The target is an AraC effector-binding domain-containing protein from Actinomycetes.

Target sequence: MSYQVSIEQVQACRTAVVAATTSWAQFPALWGTLLGEVWASVRAAGAASGCRTVMLYHDDVPNVEVGVALREACPLTGRVVPSVLPAGLVATTVHRGPYAALAAAHQAVLDHCSAGGLRPAGPRWEIYGDHRDDPADLETEIYWLLSAPEDRGAVSAAAAMSNRSVT

Starting binder: NEDYLTFDDALEIISKLEPEDENGIYRFEYNGKTYYAVLGPSEGRPDYIELALVVDRYLIPFEKRIN

The predicted pose of the binder on its target:
């Protein structure tokens, strides 16, 4: 479970999604329906080519957005709406392997943040690569939005902590 | 052993359970973690089953043909 975790500045990525507030117990019953609605809408608009499935978790309630990354704006139907994956500083890795092992990739990102003093802001998302017949060949991009550094006050607090650590 | 639940292991576990509610949600423990799972219909593909799992604050989508 060795992952290369990078800290990157990313641009907002246009999406088509259904947003929902749910529970972890109920989410598996909801997910397939929501994703199906999004793909139907995007296909009806003729915009499906080159799109990839995305999963955005805003928080741990969870408040989620289930959908697809778009290459271009397109008309959407029903409860499918335009949205974005957030712009900003992220911690990111690529998980190569079965989706069942995604937890290890997420944990590697969190461990990297903790070791580096980086604070997750809350939102996190996954972008799924193309279908592969062998699950070992699947690729999933994993992103965690990071808090913007509050540098001047935080630097002063760190200096104060250094003085307090003289014990 | 593996640190994650495979599709076949999940199906084996679920085959021995009753769903917890009318939405067909299964709840079980595996390697010290709580899982929530739904088996979904495979319209027009009777040899396919769709499994969605939730564990550790994320969803794991599975899709596999039953042989």
């Amino acid at each position: 479970m060795s992952y290369q975790v990078s800290i990157e500045q990313v641009q907002a990525c246009r999406t088509a999604v259904v947003a929902a507030t749910t529970s972890w117990a109920q989410f598996p019953a909801l997910w397939g329906t929501l994703l199906g609605e999004v793909w139907a809408s995007v296909r009806a608009a003729g915009a499906a080519s080159g799109c990839r499935t995305v999963m955005l978790y805003h928080d741990d309630v969870p408040n989620v957005e289930v959908g697809v990354a778009l290459r271009e704006a397109c008309p959407l139907t029903g409860r499918v709406v335009p949205s974005v994956l957030p712009a900003g500083l992220v911690a990111t890795t690529v998980h190569r392997g079965p989706y069942a092992a995604l937890a290890a990739a997420h944990q590697a990102v969190l461990d990297h943040c903790s070791a580096g003093g980086l604070r997750p802001a809350g939102p996190r998302w996954e972008i799924y690569g193309d279908h592969r017949d062998d699950p070992a060949d699947l690729e999933t991009e994993i992103y965690w939005l990071l808090s913007a550094p509050e540098d001047r006050g935080a630097v002063s607090a760190a200096a104060a902590m250094s003085n307090r650590s003289v014990t | 052993n593996e640190d994650y639940l495979t599709f076949d292991d999940a199906l084996e576990i679920i085959s021995k359970l009753e769903p917890e509610d009318e939405n067909g949600i299964y709840r079980f423990e595996y390697n010290g973690k709580t899982y929530y799972a739904v088996l979904g219909p495979s319209e027009g593909r009777p040899d396919y089953i769709e499994l969605a799992l939730v564990v550790d604050r994320y969803l794991i989508p599975f899709e596999k043909r039953i042989n």

All structures and binding effects described here come from computer prediction, not from laboratory measurement.

## Mutant 1: V54L and R57M

Problem: The binder's Val54 sits against target Trp24, Phe27 and Pro28. Its Arg57 lies against target Trp24, forms a salt bridge with Asp60 and makes a backbone hydrogen bond to Arg124. What do V54L and R57M do together?

Solution: Predicted affinity falls sharply, and the binder cannot be placed reliably. Methionine cannot form the salt bridge and leucine may crowd its neighbors, but their effects are not separable.

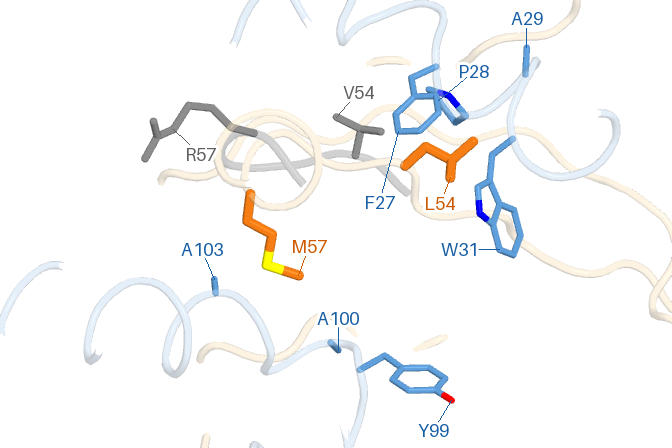
V54L and R57M laid onto the earlier pose near target Phe27, Pro28 and Trp31, with old side chains gray, new ones orange and target residues blue. In every panel, a dashed line is a polar contact in that particular model; the discussion ignores those that don't recur across predictions.

## Mutant 2: D56G and R57Y

Problem: In the same binder loop as Arg57, Asp56 only grazes target Ala103. How does D56G fare with R57Y?

Solution: The calculation disfavors the pair and finds no trustworthy binding mode. Tyrosine lacks the charge to pair with target Asp60, and glycine may loosen the loop. Either could be responsible.

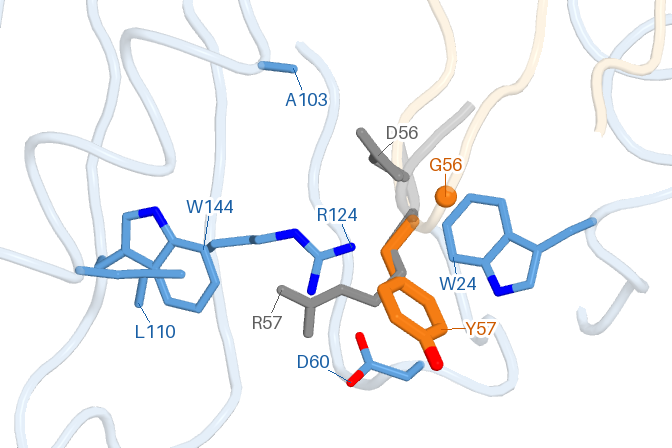
D56G and R57Y with target Trp24, Asp60 and Arg124.

## Mutant 3: E43P

Problem: Glu43, in another binder loop, makes no lasting contact with the target. What does E43P change?

Solution: Computed binding goes up, and this mutant becomes the incumbent, the design to beat. Pro43 rests on target Gly32, where a helix bears no side chain and leaves room for a compact ring. Binder Arg45 now meets target His131, Glu50 hydrogen-bonds to target Trp31, and Arg65 forms a salt bridge with target Asp133. Proline may stiffen the loop in a helpful shape.

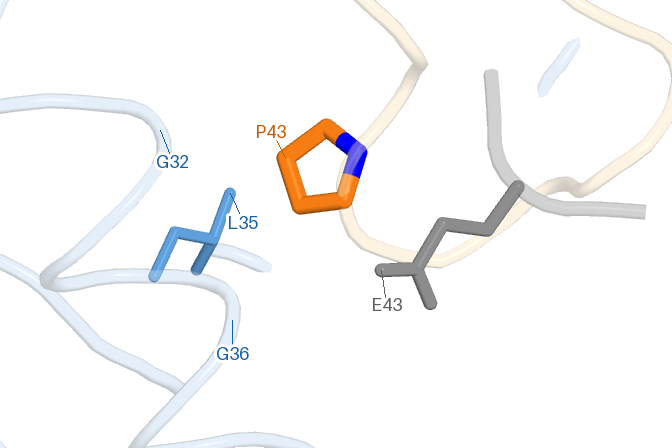
E43P near target Gly32, Leu35 and Gly36, with the old binder laid onto the new pose.

## Mutant 4: D56E

Problem: In the incumbent, Asp56 brushes target Trp24. What happens when D56E lengthens it but keeps the charge?

Solution: The result is a predicted loss. Glu56 makes the same faint contact. Elsewhere, binder Glu50 trades its hydrogen bond to target Trp31 for simple packing, and the Arg65 salt bridge disappears. The local contacts do not explain this, though aspartate may suit the loop's shape better.

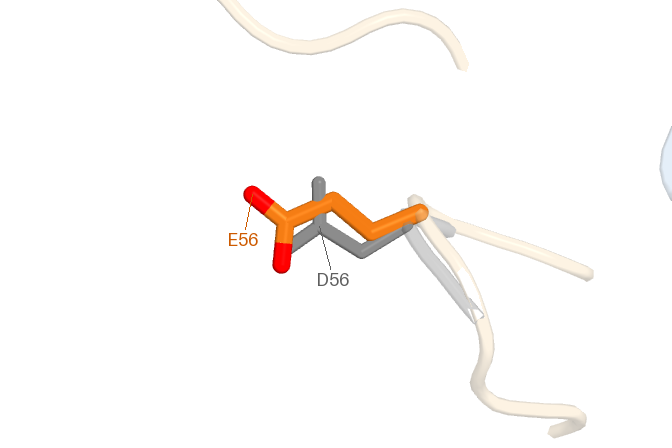
D56E, with no target residue close enough to draw.

## Mutant 5: V38H and L59F

Problem: On the binder's second strand, Val38 touches target Pro28 and Ala29. On the fourth, Leu59 touches target Phe27 and Trp31 and makes a backbone hydrogen bond to Tyr57. How do V38H and L59F compare?

Solution: Predicted affinity rises, and both mutations join the incumbent. The new rings keep the same packing partners, although the bond to target Tyr57 goes, as do binder Glu50's bond to Trp31 and Tyr48's to Asp133. Binder Asp21, Ile25 and Pro43 gain contacts with target Gln26, Pro28 and Trp31, respectively. The binder may sit more snugly along this helix, but neither mutation can take sole credit.

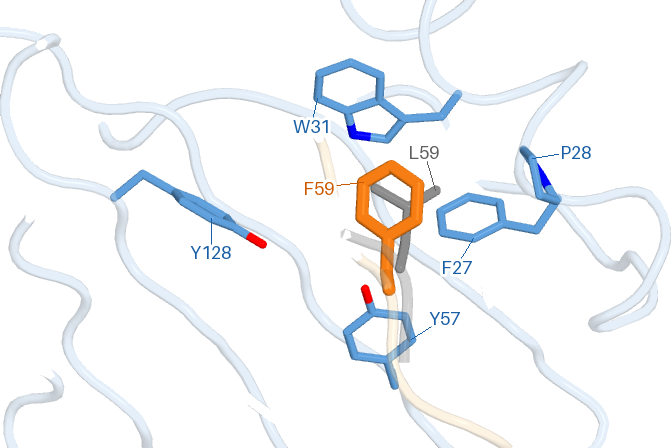
L59F with target Phe27, Trp31 and Tyr57.

## Mutant 6: G44Q

Problem: Next to the binder's Pro43, Gly44 just skims target Arg43. What comes of adding a side chain with G44Q?

Solution: The mutation is predicted to be advantageous and is carried forward. Gln44 lies against target Trp39, hydrogen-bonds to it and to Thr53, and makes a backbone hydrogen bond to Arg43. A long side chain with an amide tip probably suits this patch, which offers both ring surface and polar partners.

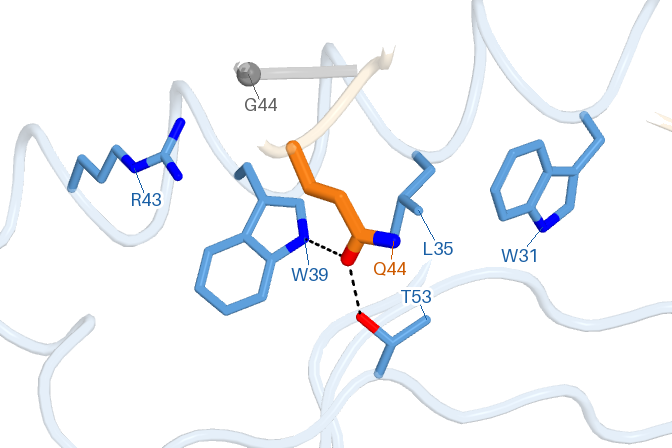
G44Q with target Trp39, Arg43 and Thr53.

## Mutant 7: T34I

Problem: Thr34, on the binder's second strand, has no regular target partner. Does T34I matter?

Solution: Computed binding is about level, so the incumbent stays. Ile34 finds no partner either, and the loss of binder Tyr48's hydrogen bond to target His131 has no evident cost.

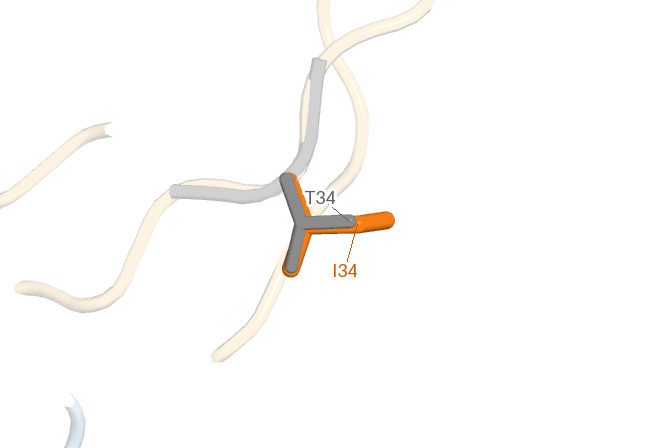
T34I, with no target residue in drawing range.

## Mutant 8: V54A and P61W

Problem: Binder Val54 contacts target Trp24, Phe27 and Pro28, while Pro61 contacts target Trp31, Tyr99 and Tyr128. What if V54A shrinks one as P61W enlarges the other?

Solution: The pair is predicted to be tolerated, without displacing the incumbent. Ala54 no longer reaches target Phe27, while Trp61 keeps proline's partners. Binder Gln44 lets go of target Trp39, but Ala52 and Phe59 gain packing against target Trp31 and Pro28, which may compensate.

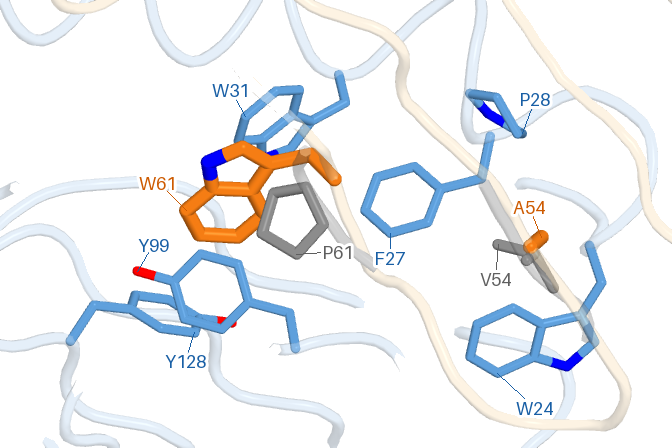
V54A and P61W with target Trp24, Phe27, Trp31 and Tyr99.

## Mutant 9: P61W

Problem: With binder Pro61 still among target Trp31, Tyr99 and Tyr128, what does P61W do alone?

Solution: Predicted affinity holds steady, and proline stays. Trp61 meets the same aromatic residues, and new contacts elsewhere, including binder Glu63's hydrogen bond to target His131, bring no net benefit. The site apparently has room for a large ring without needing one.

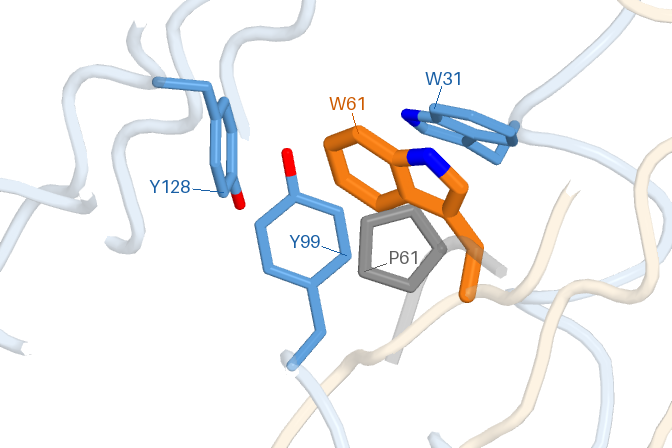
P61W with target Trp31, Tyr99 and Tyr128.

## Mutant 10: F59L

Problem: Binder Phe59 nestles against target Phe27 and Trp31. What follows if F59L restores the original residue?

Solution: The calculation has no real preference, and Phe59 is kept. Leucine touches the same rings and regains the backbone hydrogen bond to target Tyr57. Either hydrophobic residue seems adequate. This hints that His38 mattered more in mutant 5, although Gln44 has since changed the background.

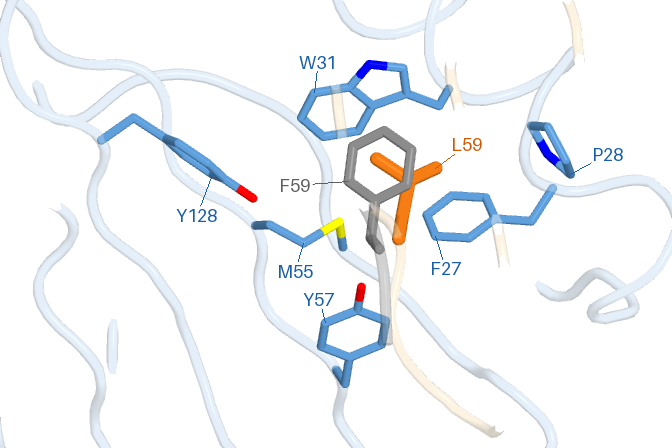
F59L with target Phe27, Trp31 and Tyr57.

## Mutant 11: R65K

Problem: Binder Arg65, on the fourth strand, no longer holds a target partner. How does R65K fare?

Solution: The swap is predicted to be neutral and is not adopted. Lysine keeps the charge and likewise stays unengaged.

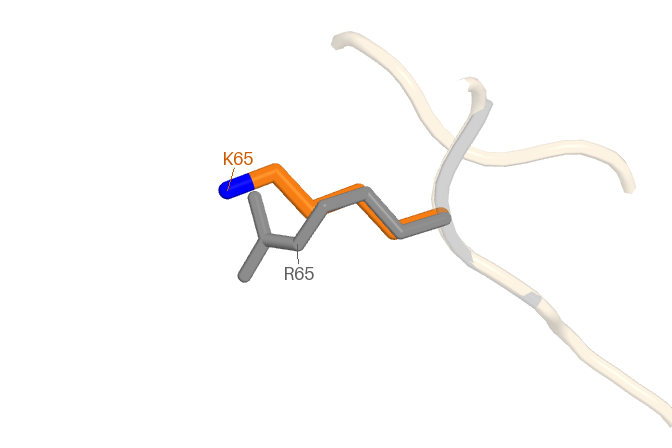
R65K, with no target residue near enough to show.

## Mutant 12: R57I and E63D

Problem: Binder Arg57 still engages target Trp24, Asp60 and Arg124, while Glu63 lightly touches target His131. What is the effect of R57I with E63D?

Solution: Computed binding goes down steeply. Ile57 keeps the Trp24 contact but loses the salt bridge and backbone hydrogen bond, and binder Val54 and Tyr58 lose target Phe27 and Arg124. Asp63 remains marginal. Removing arginine is the likelier cause, though it is never tested alone.

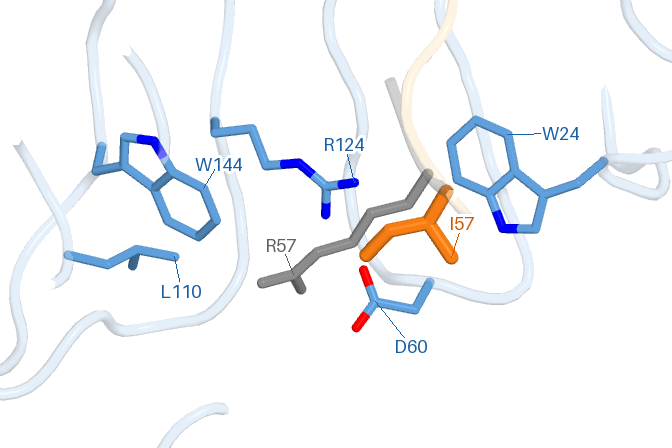
R57I with target Trp24, Asp60 and Arg124.

## Mutant 13: V54A

Problem: Binder Val54 spans target Trp24, Phe27 and Pro28. What does V54A do by itself?

Solution: Predicted affinity hardly moves, and valine stays. Alanine gives up target Phe27, while binder Phe59 picks up target Pro28 and Met55. Neighboring packing may make up for the smaller side chain.

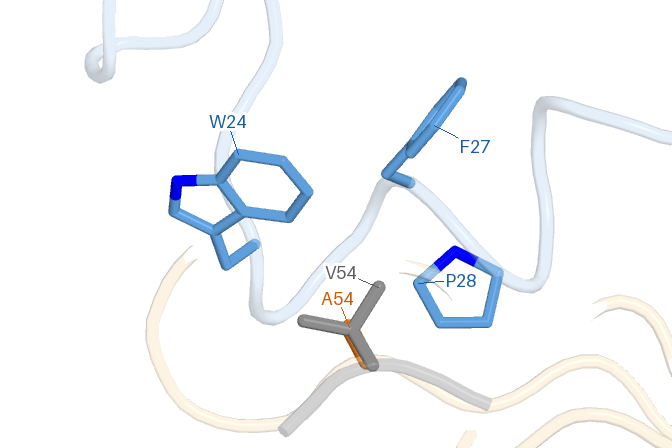
V54A with target Trp24, Phe27 and Pro28.

## Mutant 14: R27K and P61W

Problem: Arg27, on the binder's first strand, has no stable target contact, and Pro61 faces the target's aromatic cluster. How does R27K combine with P61W?

Solution: There is no clear predicted gain or loss, so neither is kept. Lys27 remains unengaged, and Trp61 behaves much as it does alone, although binder Gln44 loses its hydrogen bond to target Trp39.

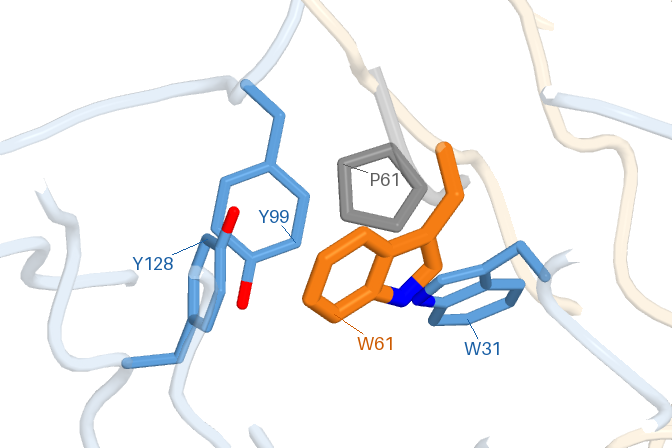
P61W beside target Trp31, Tyr99 and Tyr128.

## Mutant 15: D56W

Problem: Binder Asp56 makes only glancing contact with target Trp24. What does the bulkier D56W do?

Solution: It is predicted to be severely damaging, with no dependable placement of the binder. Since even glutamate is disfavored here, aspartate may help shape the loop that presents binder Arg57, though no contact shows this.

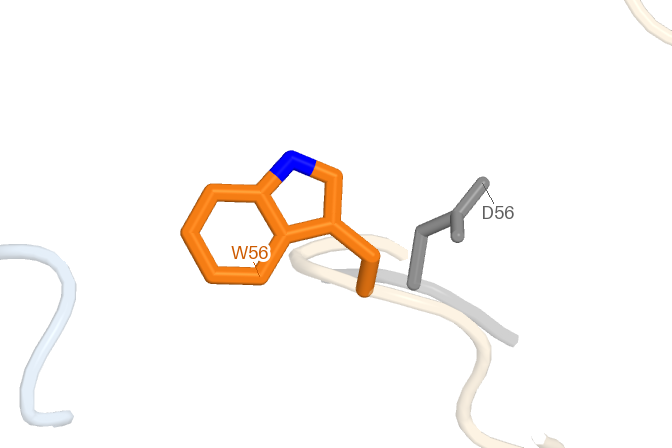
D56W, with no target residue close enough to appear.

## Mutant 16: L5I and I66K

Problem: In the binder's terminal loops, Leu5 grazes target Ala100 and Ile66 has no consistent partner. What do L5I and I66K change?

Solution: Computed binding is essentially unchanged, and the incumbent stands. Both positions stay peripheral, and binder Tyr48 again loses its hydrogen bond to target His131 at no apparent cost.

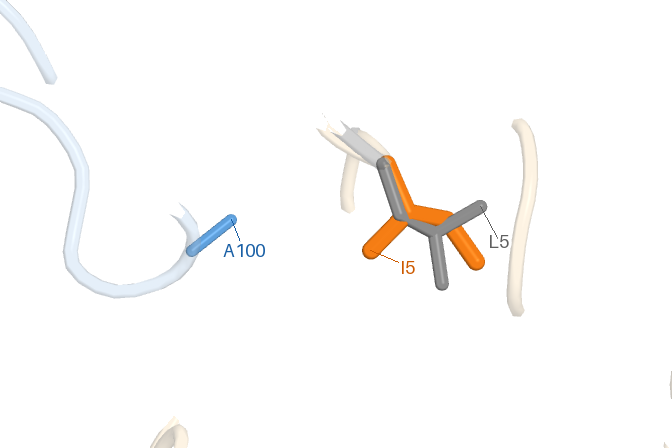
L5I with target Ala100.

## What the predictions favor

The best design is mutant 6, carrying V38H, E43P, G44Q and L59F. Its predicted binding is far better than the starting binder's, and its interface is modelled with confidence.

Final binder: NEDYLTFDDALEIISKLEPEDENGIYRFEYNGKTYYAHLGPSPQRPDYIELALVVDRYFIPFEKRIN

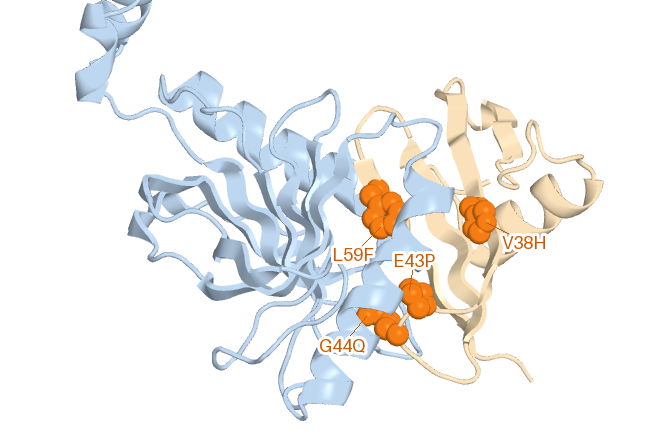
The final complex, with the target pale blue, the binder pale orange and side chains that differ from the start as orange spheres.

The predictions favor nonpolar cover for the target's Trp24, Phe27, Pro28 and Trp31. Valine or alanine serves at binder position 54, leucine or phenylalanine at 59, and proline or tryptophan at 61, with extra bulk earning nothing. His38 fits over target Pro28 and Ala29. Binder Tyr4, Tyr58, Ile60 and Phe62 line the target helix from Tyr99 to His106, but are untested.

The clearest single-mutation predicted gains come from binder position 43, with a compact proline over target Gly32, and position 44, with a glutamine reaching target Trp39 and Thr53. Changes at binder positions 5, 27, 34, 65 and 66 make little computed difference.

Above all, the calculations favor leaving the binder's Asp56 and Arg57 alone. Avoid enlarging the aspartate, and keep a positive side chain facing target Asp60: every mutant lacking Arg57 shows a predicted loss, although each also carries a second mutation.